Designing a nanobody against the ATP-dependent DNA ligase of Amycolatopsis

The target is an ATP-dependent DNA ligase from Amycolatopsis, possibly one domain of it: MSERRPAFVLHEHWRPRHHFDLRLEEDGVLRSWAVPRGLPPDPAENRLAVAVPDHALDHLAYEDETKKVADTGWWEEHDRTAKRILFTLHGRAGAVRYALIRTARDWLLHRTQDQPTP

The binder we start from is a nanobody: DVQLVESGGGLVQAGGSLRVSCAASGRTSLINGMGWFRQAPGKEREFVAAIILKNDNTYYADSVKGRFTISRDSAKNTVYLQMNSLKPEDTAVYYCAAALALLPGYVSNTNQYNYWGQGTQVTVSS

Here is the predicted structure of the unmutated complex.
């Protein structure tokens, strides 16, 4: 019996301006948010996340002169409502838990206070 | 989705050879890399070897370099690990793993692999 770990990628992108894109594999596509300031470093600093169109899975490893893979690995969902997704990213340096929280127009990306132990 | 099935494990005397295989099935066109990991009782899963399928570049843990060879059948979704000059320290369950976005600098990081097989036991007697 094979084990499955859905992929994520954090792209760093310099066009049209410097920003990041968080992409989570779900249902055969990459659910995507632009995160202009990148992932929040601590629970006190929430960061804007703007939902963008889904991408095909072959975009996971995509790089060019203006787009690089800043982090990658797998993710796991812990909870989901219409306005909130709680999840953990298992990246190159380990696991970090976040929430995406829907606002009136966009989302906020929040690093949770409780974190998985290494 | 993708399924990985390892085969070819068994008991072998020290100094002997063994080849293990990993057959991938399902939506395999999305896999960009495959690797072998191993786990001995009470130890963490450790990297053994990897191949990036786009260019057939191979990577090895220092402990197996020169003794083990990873390869693949270009017409099939099967990856092999030829293990020569086996030592009792090579005794472990060998796991096949596949990645959607494997990069050369990160082949030994288990978080980079999205699919894992059940493992096949390799036992090397003294």
């Amino acid at each position: 019996m094979s084990e499955r770990r859905p992929a994520f990628v954090l792209h760093e992108h310099w066009r049209p301006r410097h920003h990041f894109d968080l992409r989570l594999e779900e249902d055969g596509v990459l659910r995507s948010w632009a995160v202009p300031r990148g992932l929040p470093p601590d629970p006190a600093e929430n960061r804007l996340a703007v939902a963008v169109p889904d991408h095909a899975l072959d975009h996971l490893a995509y790089e060019d002169e203006t787009k690089k893979v800043a982090d990658t690995g797998w993710w796991e969902e812990h909870d989901r409502t219409a306005k909130r997704i709680l999840f953990t990213l298992h990246g190159r340096a380990g696991a970090v838990r976040y929430a995406l929280i829907r606002t009136a127009r966009d989302w906020l990306l929040h690093r949770t206070q409780d974190q998985p132990t290494p | 989705d993708v399924q990985l099935v390892e085969s070819g494990g068994g008991l072998v005397q020290a100094g002997g050879s063994l080849r293990v295989s990993c057959a991938a099935s399902g939506r395999t066109s999305l896999i960009n890399g495959m690797g072998w990991f191993r786990q001995a009782p009470g130890k963490e899963r450790e990297f053994v070897a990897a191949i990036i399928l786009k260019n057939d570049n191979t990577y090895y843990a220092d402990s197996v370099k020169g003794r083990f060879t990873i390869s693949r059948d270009s017409a099939k979704n099967t990856v092999y690990l030829q293990m020569n000059s086996l030592k009792p320290e090579d005794t472990a369950v060998y796991y096949c793993a596949a990645a959607l976005a494997l990069l050369p600098g990160y082949v030994s990081n288990t978080n980079q692999y999205n699919y894992w097989g059940q493992g096949t036991q390799v036992t090397v007697s003294s």

Every structure and every binding effect I describe is computed, not measured, and any of them could be wrong.

1. We begin with N32W/L100K/Y113R, counting residues straight along each chain. This variant of the binder is predicted to engage the target far more weakly than the parent sequence does. In the parent, N32 in CDR1 makes only a light contact with the target's A61. In CDR3, L100 rests against the target's L60, and Y113 grazes the target's R5. With the three replacements in place, the model gives no pose we can trust, so we can't say what the new side chains touch. One plausible reason is charge: lysine gives up leucine's greasy match to L60, and arginine brings a positive charge toward R5, which is positive too. The three changes arrive together, though, so none can be singled out. The parent sequence stays.

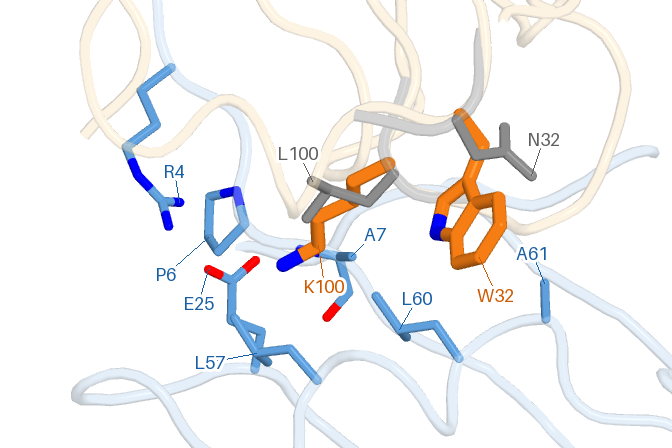
Close-up of N32W and L100K laid onto the earlier design's pose, with old side chains in gray, new ones in orange, and target residues including L57, L60 and A61 in blue. Only one of the repeated predictions is pictured each time, with dashes for its possible hydrogen bonds; the text goes by what most predictions agree on, which may be fewer bonds.

2. Next comes Q112M, a single replacement in CDR3. If Q112M is tested, it should come out ahead of the parent sequence, or so the model predicts. Before the change, the side chain of Q112 hydrogen-bonds to the backbone of the target's T72 and also lies against that residue. Methionine can't keep the hydrogen bond, but it spreads its contact over T72, G91 and R92 of the target. The likely reading is that the wider nonpolar contact outweighs the lost bond. The neighbors shift as well: the binder's L30 now reaches the target's D58, L103 adds T72, and A101 trades L60 for T72. This design becomes the parent sequence.

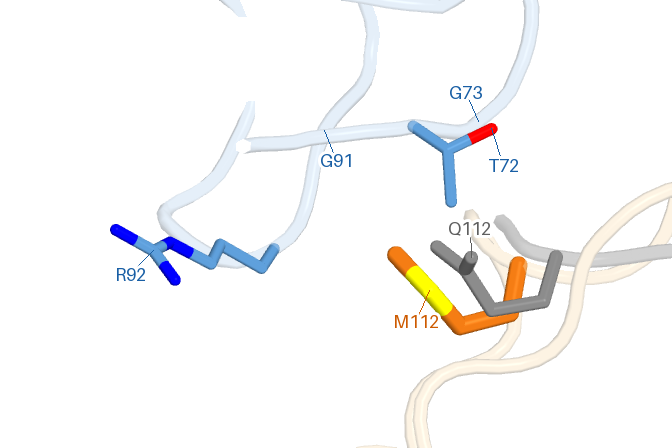
Close-up of Q112M, with the target's T72, G73, G91 and R92.

3. Now Y106R, also in CDR3. Carrying Y106R, the binder is predicted to bind far worse than the parent sequence. Y106 lies against the target's R92. The arginine that replaces it still touches R92, but now two positive charges sit close together. That repulsion probably explains much of the loss, since tyrosine offers an uncharged aromatic ring in the same place. Other contacts slip too. M112 lets go of R92, L30 loses D58, and A101 moves from T72 back to L60. We keep the parent sequence, with tyrosine at 106.

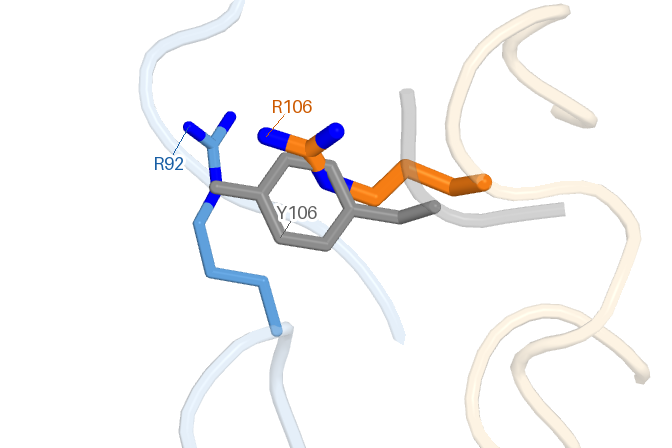
Close-up of Y106R, with the target's R92.

4. The fourth design is L30V, in CDR1. By prediction, L30V renders the binder less sticky toward the target. In the parent, L30 rests on two target residues, L57 and D58. Valine is nonpolar as well, but it is shorter, and it keeps only a faint contact with L57 and none with D58. The simplest inference is that the smaller side chain covers too little of this patch. Further along, the side chain of N114 drops a hydrogen bond to the backbone of the target's G73, and A101 exchanges T72 for L60. The parent sequence holds its place.

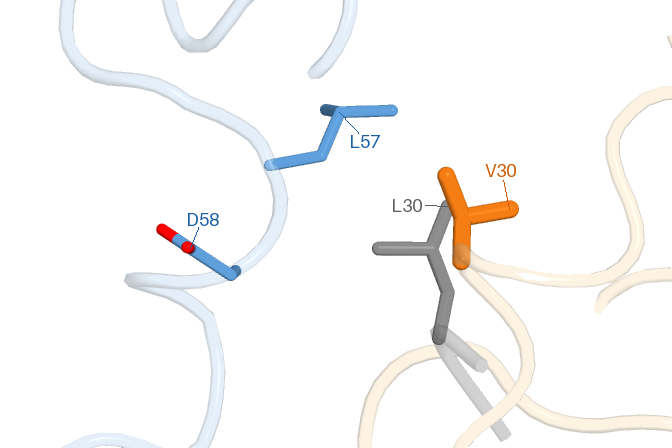
Close-up of L30V, with the target's L57 and D58.

5. We return to CDR3 for L100I. The L100I variant of the binder is predicted to engage the target far less strongly than the parent sequence does. That may surprise you, because leucine and isoleucine are the same size and equally greasy, and isoleucine still rests on the target's L60. What changes is nearby: L103 loses the target's V69, and N114 loses its contact with the target's A7. Isoleucine branches closer to the backbone than leucine does, so shape may be what matters here. Even so, the contacts explain only part of so large a drop. The parent sequence is unchanged.

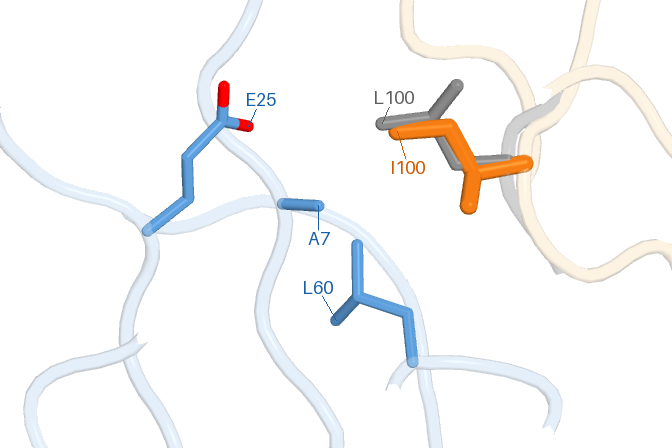
Close-up of L100I, with the target's A7, E25 and L60.

6. Back to position 30, this time with L30E. If L30E is tested, it should come out far behind the parent sequence, according to the prediction. Glutamate keeps a contact with the target's L57 but loses the one with D58. A negative side chain placed near a negative aspartate is a poor match, and that probably contributes. Some contacts do appear: Y106 hydrogen-bonds to the target's R92, N111 pairs backbone to backbone with W74, and A101 reaches L60. Against that, A101 and L103 both leave T72, and N114 loses its hydrogen bond to the backbone of G73. New contacts, then, don't guarantee a better prediction. Leucine stays at 30 in the parent sequence.

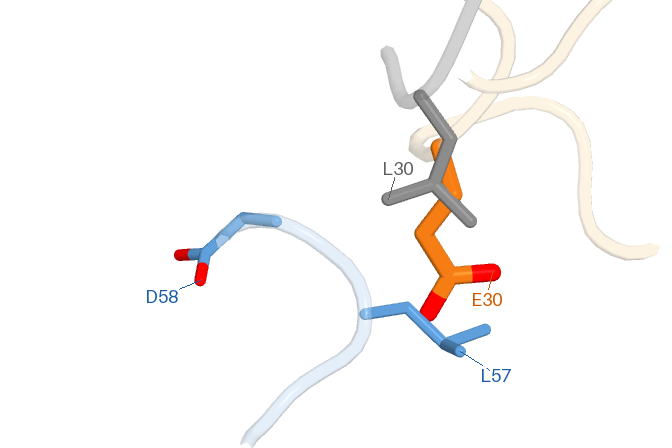
Close-up of L30E, with the target's L57 and D58.

7. The next replacement is R27Q, again in CDR1. Carrying R27Q, the binder is predicted to bind about as well as the parent sequence. R27 has only a light touch on the target's L57, and the glutamine in its place has no steady contact with the target at all. The arginine's positive charge seems to do little work here, so removing it costs little. We carry on with the parent sequence as it was.

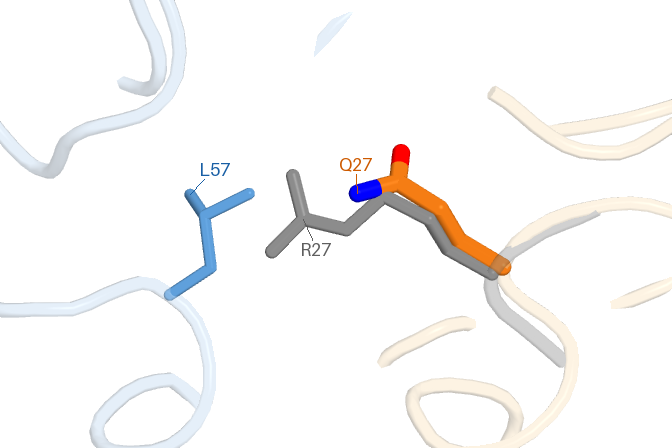
Close-up of R27Q, with the target's L57.

8. In CDR3 we now try A101L. By prediction, A101L renders the binder stickier toward the target. Alanine is small, and in the parent it reaches the target's A61 and T72. Leucine covers L60, A61, V69 and T72. This stretch of the target is largely nonpolar, so a bigger greasy side chain probably suits it. There are costs: L103 moves from V69 to R92, while N114 loses both its contact with A7 and its hydrogen bond to the backbone of G73. The prediction improves in spite of them, and this design becomes the parent sequence.

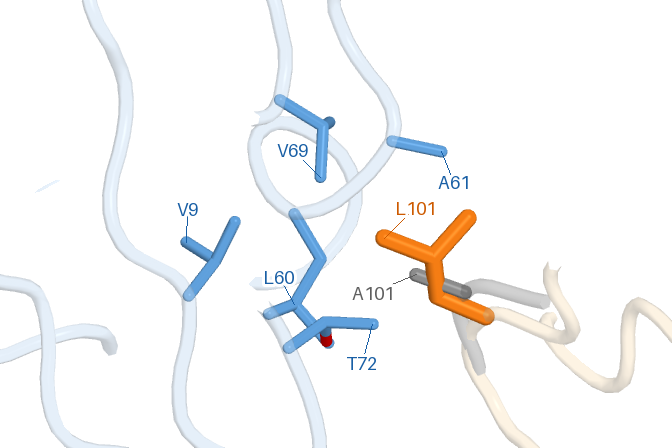
Close-up of A101L, with the target's V9, L60, A61, V69 and T72.

9. Position 100 comes up again, with L100V. The L100V variant of the binder is predicted to engage the target far less strongly than the parent sequence does. Valine still rests on the target's L60, just as leucine does. Elsewhere, L30 loses D58, and Y115 loses its hydrogen bond to the target's R4. Valine is smaller than leucine and, like isoleucine, branches close to the backbone, so leucine's particular shape may again be what counts. Contact with L60 alone clearly isn't enough to hold the prediction up. The parent sequence keeps its leucine.

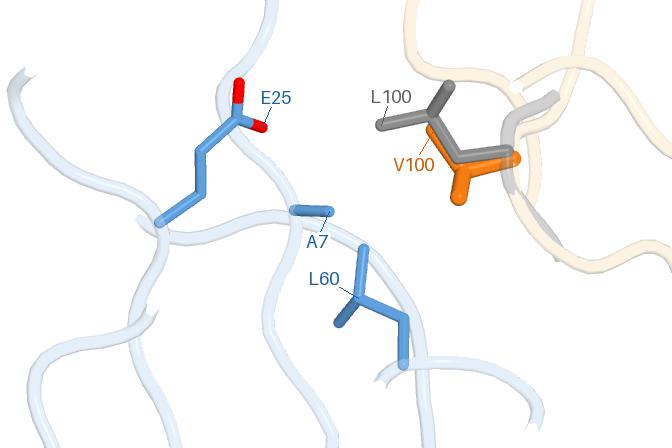
Close-up of L100V, with the target's A7, E25 and L60.

10. Now N114Y, near the end of CDR3. If N114Y is tested, it should come out far behind the parent sequence, the model predicts. N114 holds the target's R5 in two ways: its backbone pairs with R5's backbone, and its side chain hydrogen-bonds to that same backbone. With tyrosine there, no reliable pose emerges, so the new contacts can't be read. Tyrosine is much larger than asparagine, and a plausible inference is that its bulk doesn't fit where the small polar side chain did. Asparagine remains in the parent sequence.

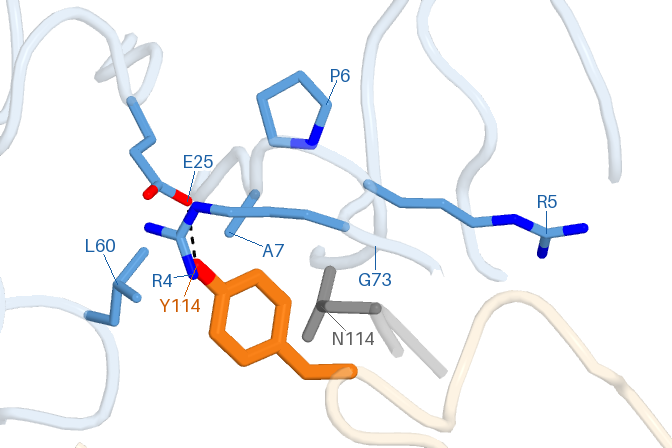
Close-up of N114Y, with target residues including R4, R5, A7, L60 and G73.

11. We move to CDR2 for N57K. Carrying N57K, the binder is predicted to bind about as well as the parent sequence. Neither the asparagine nor the lysine makes a steady contact with the target, so an added positive charge at this spot has little to act on. N114 does pick up a contact with the target's A7, but the prediction hardly moves. The parent sequence stays as it is.

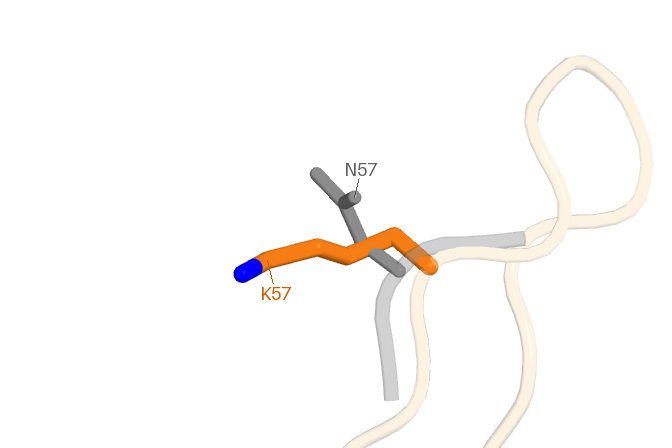
Close-up of N57K, where no target residue is close enough to be drawn.

12. S108P takes us back to CDR3. By prediction, S108P renders the binder neither more nor less sticky toward the target. Serine has no steady contact here, and neither does proline. A small polar residue gives way to a rigid nonpolar one, and no contact elsewhere is seen to change. The parent sequence carries on without it.

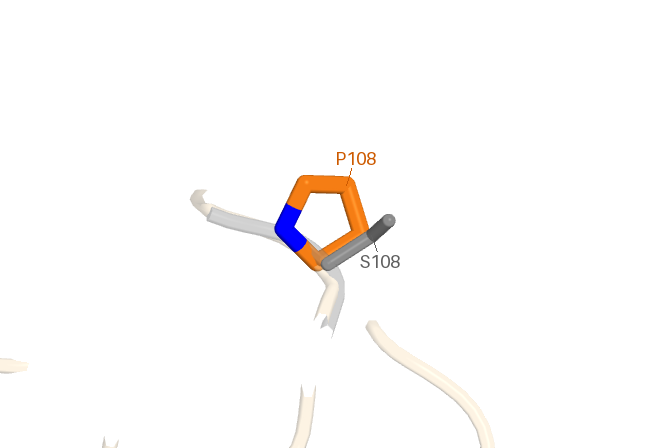
Close-up of S108P, where no target residue is close enough to be drawn.

13. Here three CDR3 replacements come at once: L100R/Y113R/N114K. This variant of the binder is predicted to engage the target far less strongly than the parent sequence does. The parent has L100 on the target's L60, Y113 lightly against R5, and N114 hydrogen-bonded to R5 through both backbone and side chain. All three positions become positively charged, and the model offers no pose worth interpreting. Crowding positive charge around the target's R4 and R5 is a likely problem, but we can't divide the blame among the three. The parent sequence is kept.

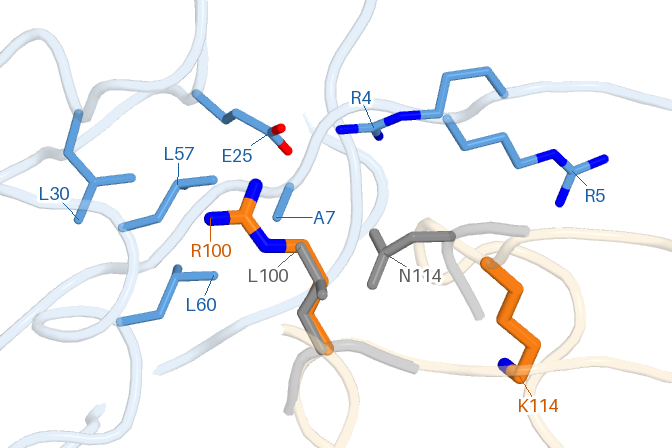
Close-up of L100R and N114K laid onto the earlier design's pose, with target residues including R4, R5, L57 and L60.

14. Another trio in CDR3 follows: A99S/P104T/S108P. If this combination is tested, it should come out ahead of the parent sequence, by the model's estimate. None of the three positions has a steady contact with the target, before or after, and no other contact is seen to change. The contacts therefore don't explain the gain. We do know that S108P alone, on this same parent, came out level. The improvement must involve A99S, P104T or some combination, and we can't tell which. All three replacements enter the parent sequence.

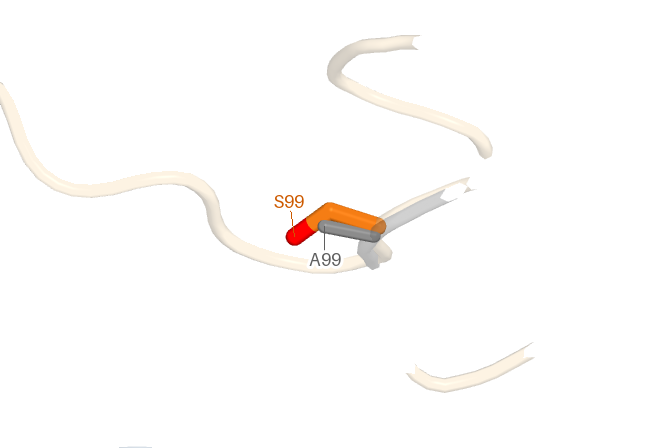
Close-up of A99S, where no target residue is close enough to be drawn.

15. S29G is a small change in CDR1. Carrying S29G, the binder is predicted to bind about as well as the parent sequence. Serine has no steady contact with the target, and glycine, which has no side chain to offer, has none either. With nothing lost or gained at the interface, a level result is easy to accept. The parent sequence keeps its serine.

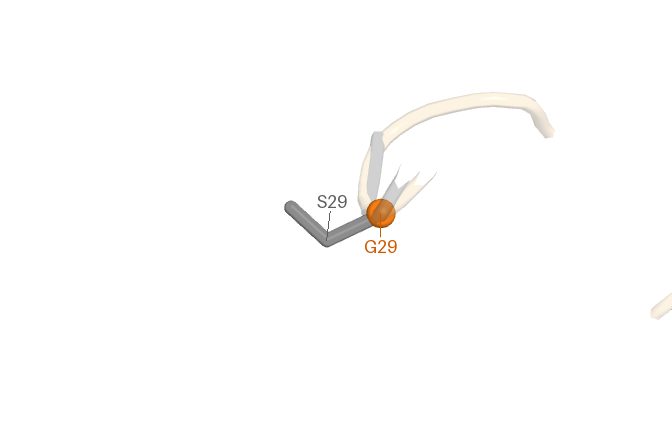
Close-up of S29G, where no target residue is close enough to be drawn.

16. Then G105P, in CDR3 beside Y106. By prediction, G105P renders the binder stickier toward the target. Neither glycine nor proline touches the target steadily, but the neighbors rearrange. L102 gains the target's A61 and V69, while L101 gives up those two and picks up G73. D1 loses its packing against R4. Proline is stiffer than glycine, so it may steady the loop, though the contacts can't confirm that. This design becomes the parent sequence.

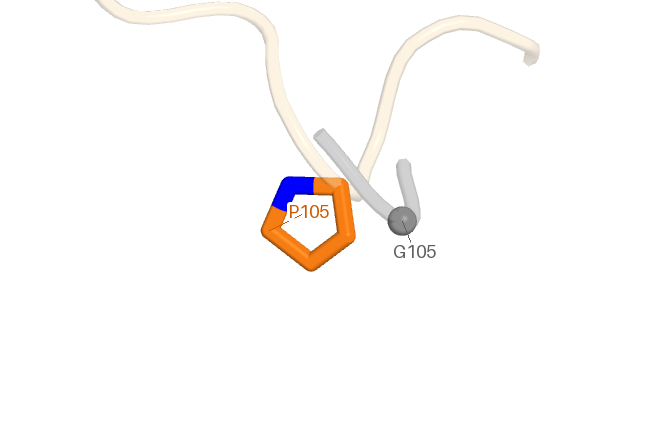
Close-up of G105P, where no target residue is close enough to be drawn.

That last design is the best of the run, and it is predicted to bind far better than the starting nanobody. It carries A99S, A101L, P104T, G105P, S108P and Q112M: DVQLVESGGGLVQAGGSLRVSCAASGRTSLINGMGWFRQAPGKEREFVAAIILKNDNTYYADSVKGRFTISRDSAKNTVYLQMNSLKPEDTAVYYCAASLLLLTPYVPNTNMYNYWGQGTQVTVSS

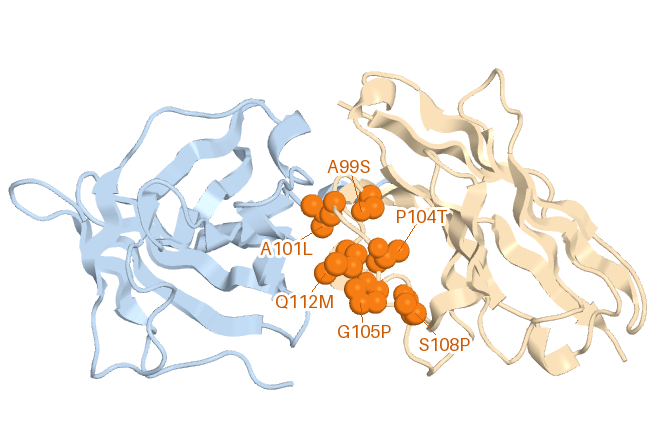
The whole final complex, with the target in pale blue, the binder in pale orange, and the side chains that differ from the start as orange spheres.

So what does this target want from a binder? The predictions favor a greasy group of side chains over the target's L57, L60, A61, V69 and T72. Leucine suits position 30, where valine is predicted to be worse and glutamate much worse. Leucine also looks hard to replace at 100: isoleucine and valine both fall far behind, and lysine and arginine fail too, though only in company with other changes. At 101, leucine is favored over alanine, and at 112, methionine over glutamine.

Around the target's R92, the predictions favor an uncharged aromatic at 106, and they count strongly against arginine. Near R4 and R5, they favor asparagine at 114. Tyrosine there does badly by itself, and lysine does badly within a trio. Arginine at 113 appears only in failing groups, so its own effect is unknown.

Several contacts are never put to the test. In the final model, D1 forms a salt bridge with the target's R4, and Y115 hydrogen-bonds to R4. The side chains of N109 and N111 hydrogen-bond to the backbones of R92 and G91, and W116 pairs backbone to backbone with E3. Keeping them is sensible, but that advice rests on contacts alone.

Positions 27, 29 and 57 tolerate the one change tried at each. The loop residues 99, 104, 105 and 108 don't touch the target, yet changes among them can still help, so a position away from the interface is worth trying. What the predictions warn against is added positive charge beside the target's arginines, negative charge beside D58, and any trimming or reshaping of the leucines at 30 and 100.